An aspartate on a helix of the target, an NTF2 domain-containing protein from Sclerotiniaceae, lay where the CDR loops of a 116-residue nanobody converged. The site extended from this helix to a neighbouring strand. All structures and binding changes described here were computational predictions, not experimental observations.

Target sequence: MSNPTKDIQAELATKAADIFVESFYEALNKPNLRSTITSFYIKPSALAPAEASITINGNILPTPSAFQETFENKIGKTLYEAQAYDAHVINSNYNIGVEESKLGPDKDGKKISIAIMVSGQVKYTSKNGDEGEERGFMENFVLVPNVEARNPKAPKGIKKWLIQSQIFRLVL

Starting nanobody: QLQLVESGGGLVQAGGSMRLSCAASGTSSVGWMGWHRQAPGKQRELVAKILDDYILYDDSVKGRFTISRDNTKNTVYLQMNSLKVEDTAVYYCAARTYGSLRNMYWGQGTQVTVSS

This is the structural model for those sequences.
């Protein structure tokens, strides 16, 4: 009996992070994708009732919908340039939200949680369209498996990794 | 360092097909791979990119172009069908290594010319 090697899990975590960072900041930046922001986050269920944990510059947001609304309703034009990320496995036996009949060894490296630290720049545009302030940012994520993606009937293109925890801060 | 070698390209009649290939060498840490193109007088623009089963196409090529990748050879392919004169461009293979979102590696480009 064997478990996935650390190399398999590390490789998957890096690949998952690369896909996630590309897609997430694209969704933040493009007005026509902003309605999809909540789809990046875990959804409470009977087996896993907790909401995603979201903190923006020290302010706790209660839901992914509250975060999405800051882009739809209240923020001026904000553009993110993610420049680099680092990713690593933080739980090599992640089983939250999995039915007991489907528990077992992690043969594919998919039963992990992933820590991601992203760094980059964010640019704010003024009300008059003048070029605004550009600030450094740091954002930390914990991604967990989307158990719905394991369903053979899952929609094509379903996200395999979802945000459990998000911490954003501007760098002074 | 990552090096990209394109092959394929050339002259083709409108409505025809062509396949481009690009092999990456120099490291096993290749993330996204894809194709960009630059038509005369235009800026370089994304055509398609792929990582595992994640594929993105520019709207102008959806349904006509297919990107695929052989991870064992770190080689990406672009099958171009139903070619139009407006597809005429220099096509560049592009790749990134993991961890950096700004370090794009480029091939030297291959000319695709679609004649009417």

Residues are numbered sequentially along each chain, not by an antibody convention. The aspartate, target Asp18, was contacted by binder Trp32 in CDR1, Leu51 in CDR2, and Arg96 and Tyr98 in CDR3. Each variant was made by mutating the working design, the best binder so far, which was initially the starting nanobody.

Variant 1 changed Asp53 to Ser in CDR2, and Arg96 to Lys and Arg102 to Ser in CDR3. Asp53 had formed a salt bridge with target Lys160, Arg96 had bridged target Asp18 and Glu22, and Arg102 had rested against target Gln83. Predicted affinity decreased. No reliable binding geometry emerged, so weakened charge pairing was only a possible cause.

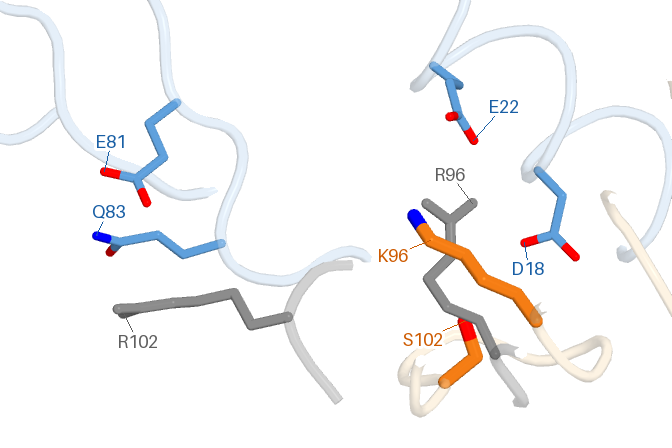
Arg96 to Lys and Arg102 to Ser near target Asp18, Glu22, Glu81 and Gln83, with old side chains gray, new ones orange and target residues blue. Throughout, dashed lines are the polar contacts of just the one model drawn; the description keeps to bonds found in a majority of the models.

Variant 2 carried Gly99 to Lys and Leu101 to Gly in CDR3. Gly99 and Leu101 had made backbone hydrogen bonds to target Tyr85 and Gln83, respectively, and the leucine had nestled among target Val21, Ala82, Gln83 and Tyr85. Predicted binding was much weaker. The new contacts were uncertain, but removing leucine probably uncovered a hydrophobic patch, while lysine may have crowded the strand.

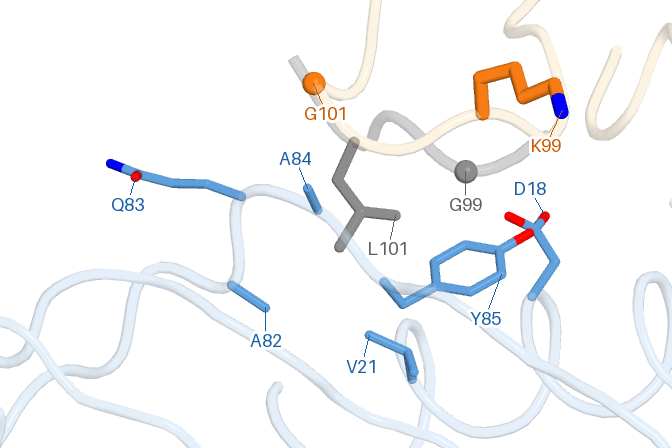
Leu101 to Gly and Gly99 to Lys, overlaid on the working design's pose, near target Val21, Gln83 and Tyr85.

Variant 3 combined Tyr54 to Val in CDR2 with Leu101 to Tyr, replacing residues that had touched target Ile19 and the patch around target Val21, respectively. The pair was predicted to destabilize the complex. The binder could not be placed reliably; tyrosine may have been too large and polar for the leucine's space.

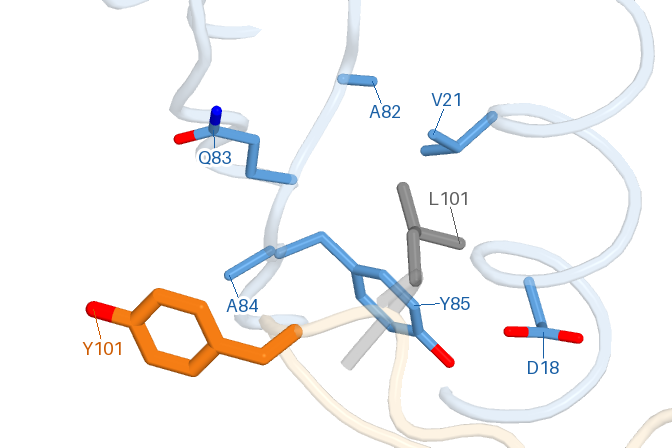
Leu101 to Tyr, overlaid on the working design's pose, near target Val21, Ala82 and Tyr85.

Variant 4 paired Gly99 to Tyr with Leu101 to Tyr, altering both residues that had hydrogen-bonded to the target strand. Predicted affinity decreased. Although the geometry remained unresolved, two added rings plausibly held CDR3 away from the strand.

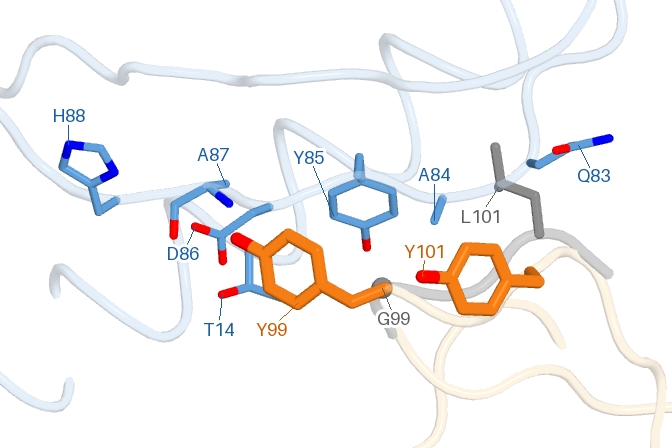
Gly99 to Tyr and Leu101 to Tyr, overlaid on the working design's pose, near target Thr14, Gln83 and Tyr85.

In variant 5, the mutations were Arg96 to Ser and Tyr98 to Trp. The arginine had paired with target Asp18 and Glu22, and the tyrosine had lain along target Thr14, Lys15 and Asp18. Weaker binding was predicted, without dependable contacts. Serine could not supply a positive charge to the acidic helix, a plausible cost, though the larger tryptophan may also have contributed.

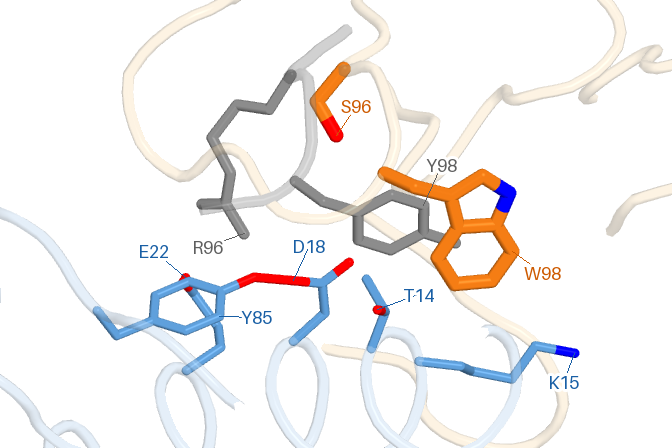
Tyr98 to Trp and Arg96 to Ser near target Thr14, Lys15, Asp18 and Glu22.

Variant 6 introduced Arg96 to Lys and Ser100 to Ile in CDR3. Arg96 had bridged the two target acids, whereas Ser100 had only grazed target Gln83. Predicted affinity was essentially unchanged, and the mutations were not kept. Lys96 merely brushed target Glu22, and Ile100 stayed marginal to target Gln83. The arginine's salt bridges thus appeared dispensable when a positive charge remained nearby, unless isoleucine offset their loss.

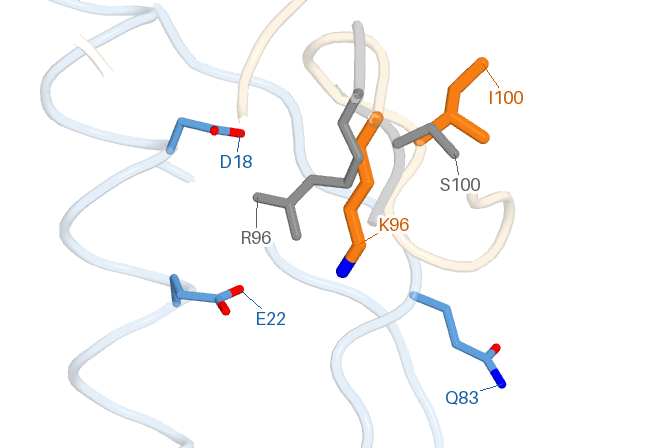
Arg96 to Lys and Ser100 to Ile near target Asp18, Glu22 and Gln83.

Variant 7 changed Lys49 to Arg and Asp52 to Trp in CDR2, along with Tyr98 to Trp. Lys49 and Asp52 had formed salt bridges with target Glu22 and Lys15, respectively, and Tyr98 had leaned on the same helix. Predicted affinity decreased sharply. No trustworthy arrangement was found, perhaps because three larger side chains crowded the helix.

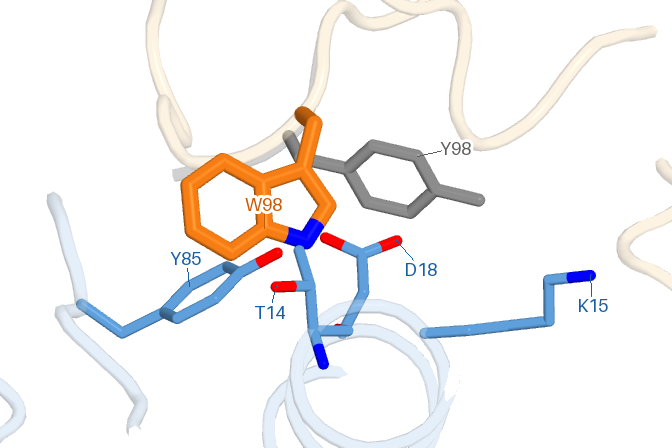
Tyr98 to Trp, overlaid on the working design's pose, near target Thr14, Lys15 and Asp18.

Tyr54 to Met and Gly99 to Asn made up variant 8. The tyrosine had contacted target Ile19, and the glycine backbone had bonded to target Tyr85. These mutations were predicted to destabilize the complex greatly. Contacts could not be assigned, but the result again suggested that position 99 needed glycine's small size or backbone freedom.

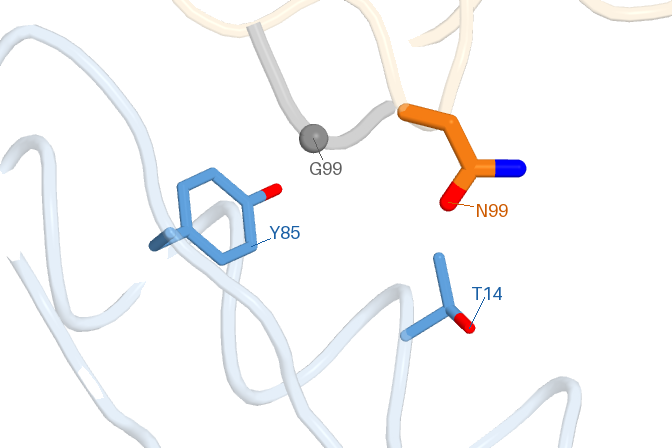
Gly99 to Asn near target Thr14 and Tyr85.

Variant 9 carried Asp52 to Trp and Leu101 to Val, replacing the partner of target Lys15 and the side chain covering target Val21 and Ala82. Predicted binding was weaker, and the binder's placement was uncertain. Valine may have been too short to fill the patch, or tryptophan too bulky beside the helix.

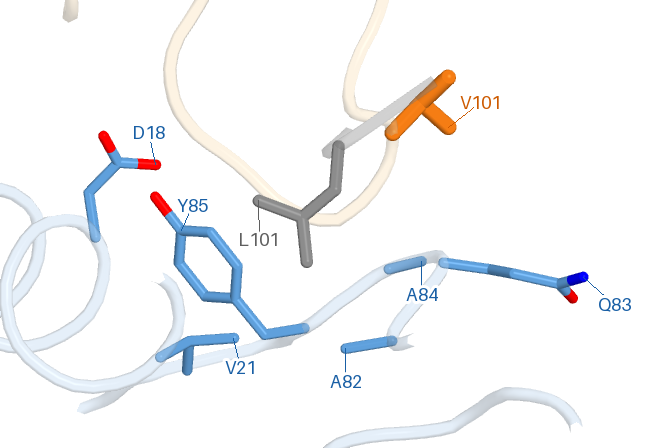
Leu101 to Val, overlaid on the working design's pose, near target Val21, Ala82 and Tyr85.

Variant 10 combined Asp53 to Phe, Tyr54 to Asn and Arg102 to Gly, at positions that had met target Lys160, Ile19 and Gln83, respectively. A decrease in predicted affinity followed, with no well-defined interface. As in variant 1, removing the acid facing target Lys160 was a possible cause that was not isolated.

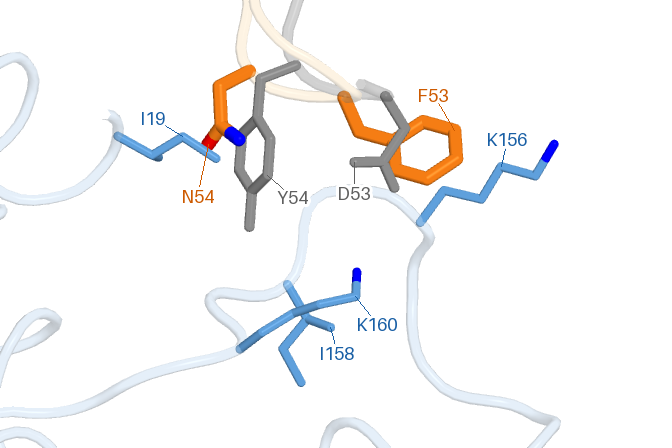
Tyr54 to Asn and Asp53 to Phe near target Ile19, Ile158 and Lys160.

Variant 11 changed Tyr98 to Lys and Gly99 to Phe, neighbours that had engaged the target helix and target Tyr85, respectively. Far weaker binding was predicted. The contacts were unresolved, but lysine may have been repelled by target Lys15, and phenylalanine may have blocked the backbone's approach to the strand.

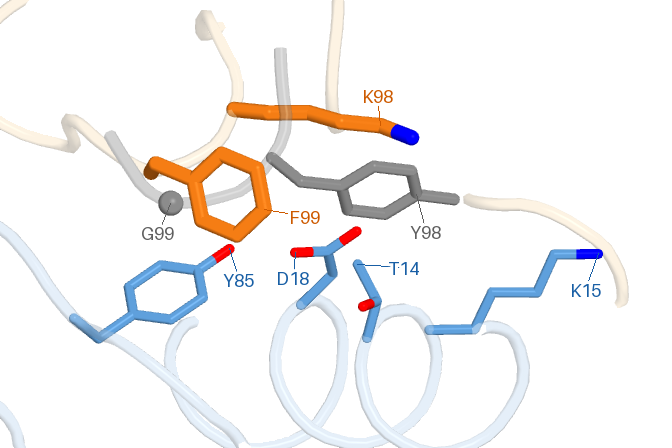
Gly99 to Phe and Tyr98 to Lys near target Lys15, Asp18 and Tyr85.

In variant 12, Asp52 to Asn accompanied Tyr54 to Val. The original residues had paired with target Lys15 and rested on target Ile19, respectively. Predicted affinity decreased, and no dependable structure explained why. Every variant lacking Tyr54 had fared worse, hinting that its ring was useful, although it was never mutated alone.

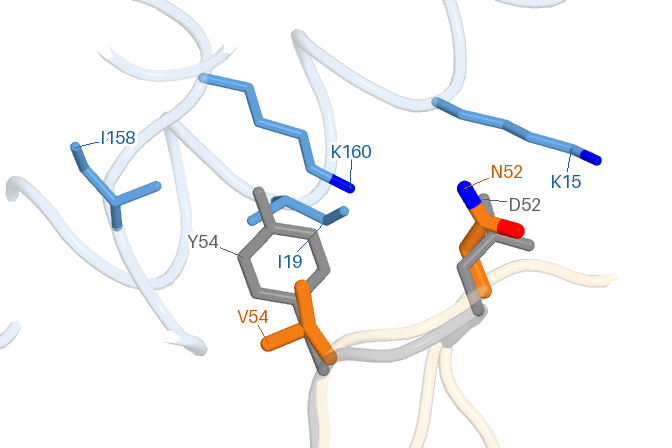
Tyr54 to Val and Asp52 to Asn near target Lys15 and Ile19.

Variant 13 introduced Trp32 to Leu, Asp52 to Gly and Arg102 to Glu. Trp32 had hydrogen-bonded to target Asp18, Asp52 had paired with target Lys15, and Arg102 had lain against target Gln83. Predicted affinity increased greatly, and this variant replaced the starting nanobody as the working design.

The binder shifted. Leu32 settled against target Glu22, Gly52 only skimmed target Ile19, and Glu102 retained contact with target Gln83. Binder Lys49 gained a salt bridge to target Glu26, while binder Leu51 and Tyr54 gained contact with target Glu22. In exchange, binder Tyr54 left target Ile19, binder Tyr98 left target Thr14, and binder Gly99 lost its bond to the backbone of target Tyr85. Smaller residues at 32 and 52 may have let the binder reseat along the acidic helix, but no single mutation could be credited.

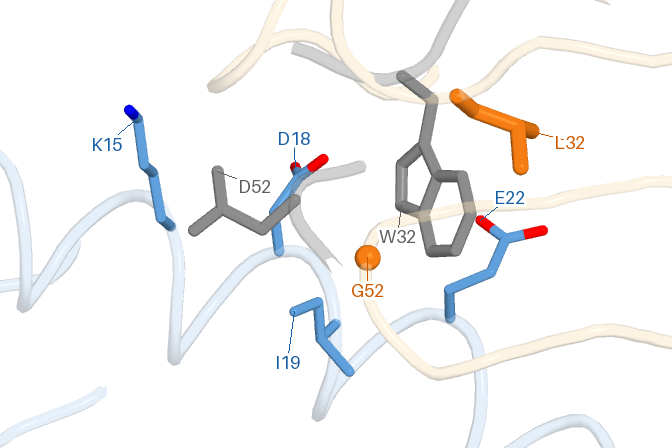
Trp32 to Leu and Asp52 to Gly near target Lys15, Asp18, Ile19 and Glu22.

Variant 14 changed Ser29 to Asn in CDR1 and Thr97 to Glu in CDR3. Neither original residue had touched the target consistently. Predicted binding was stronger, and both mutations entered the working design. The new residues also lacked persistent target contacts, and the only added interaction put binder Glu102 near the like-charged target Glu81. The contacts did not explain the gain.

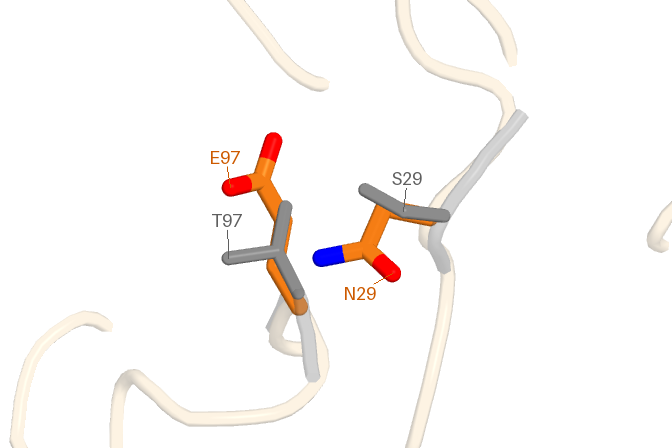
Ser29 to Asn and Thr97 to Glu, with no target residue close enough to be drawn.

Variant 15 combined Leu51 to Phe, Arg96 to Pro and Leu101 to Thr. Leu51 had sat against target Asp18, Ile19 and Glu22, Arg96 had bridged those two acids, and Leu101 had covered target Val21 and Ala82 through Tyr85. The set was predicted to destabilize the complex severely and was discarded. No reliable placement emerged. Proline removed a charge and may have distorted CDR3, phenylalanine may have crowded the helix, and threonine offered less hydrophobic surface.

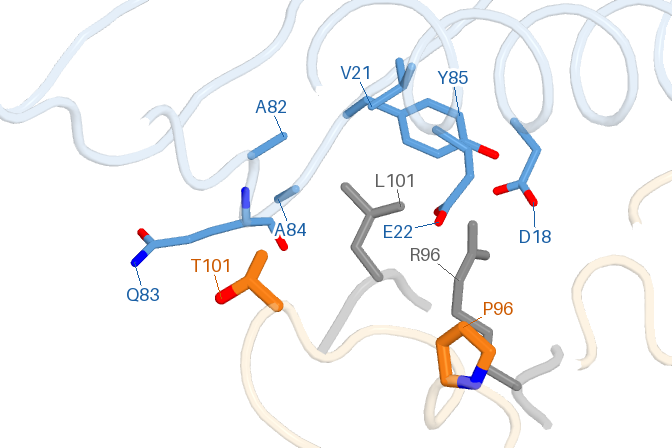
Leu101 to Thr and Arg96 to Pro, overlaid on the working design's pose, near target Asp18, Val21, Glu22 and Tyr85.

The best design overall was variant 14, carrying Ser29 to Asn, Trp32 to Leu, Asp52 to Gly, Thr97 to Glu and Arg102 to Glu. Its interface was modelled with confidence, and its predicted binding was far stronger than that of the starting nanobody.

Final sequence: QLQLVESGGGLVQAGGSMRLSCAASGTSNVGLMGWHRQAPGKQRELVAKILGDYILYDDSVKGRFTISRDNTKNTVYLQMNSLKVEDTAVYYCAAREYGSLENMYWGQGTQVTVSS

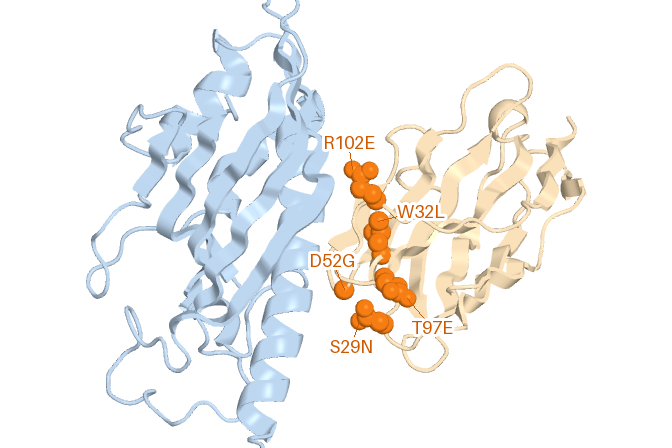
The whole final complex, with the target pale blue, the binder pale orange and side chains that differ from the start as orange spheres.

Although no mutation was tested alone, the predictions favored a binder that met the target's acidic helix with positive charges: Lys49 facing target Glu22 and Glu26, and Arg96, or possibly lysine, near target Asp18 and Glu22. Binder Leu32, Leu51, Tyr54 and Tyr98 supplied aliphatic and aromatic surface along that helix, with a small residue at 52. At the strand, the predictions favored glycine at binder position 99, its backbone bonding to target Asp18 and Tyr85, and leucine at 101 over the patch around target Val21. At the edges, binder Asp53 paired with target Lys160, binder Leu56 lay against target Glu26, Lys30 and Leu33, and framework Asp59 hydrogen-bonded to target Asn32. The predictions disfavored combinations that gave the binder a side chain at 99, put tryptophan at 52, removed the charge at 53 or 96, or replaced Tyr54, Tyr98 or Leu101.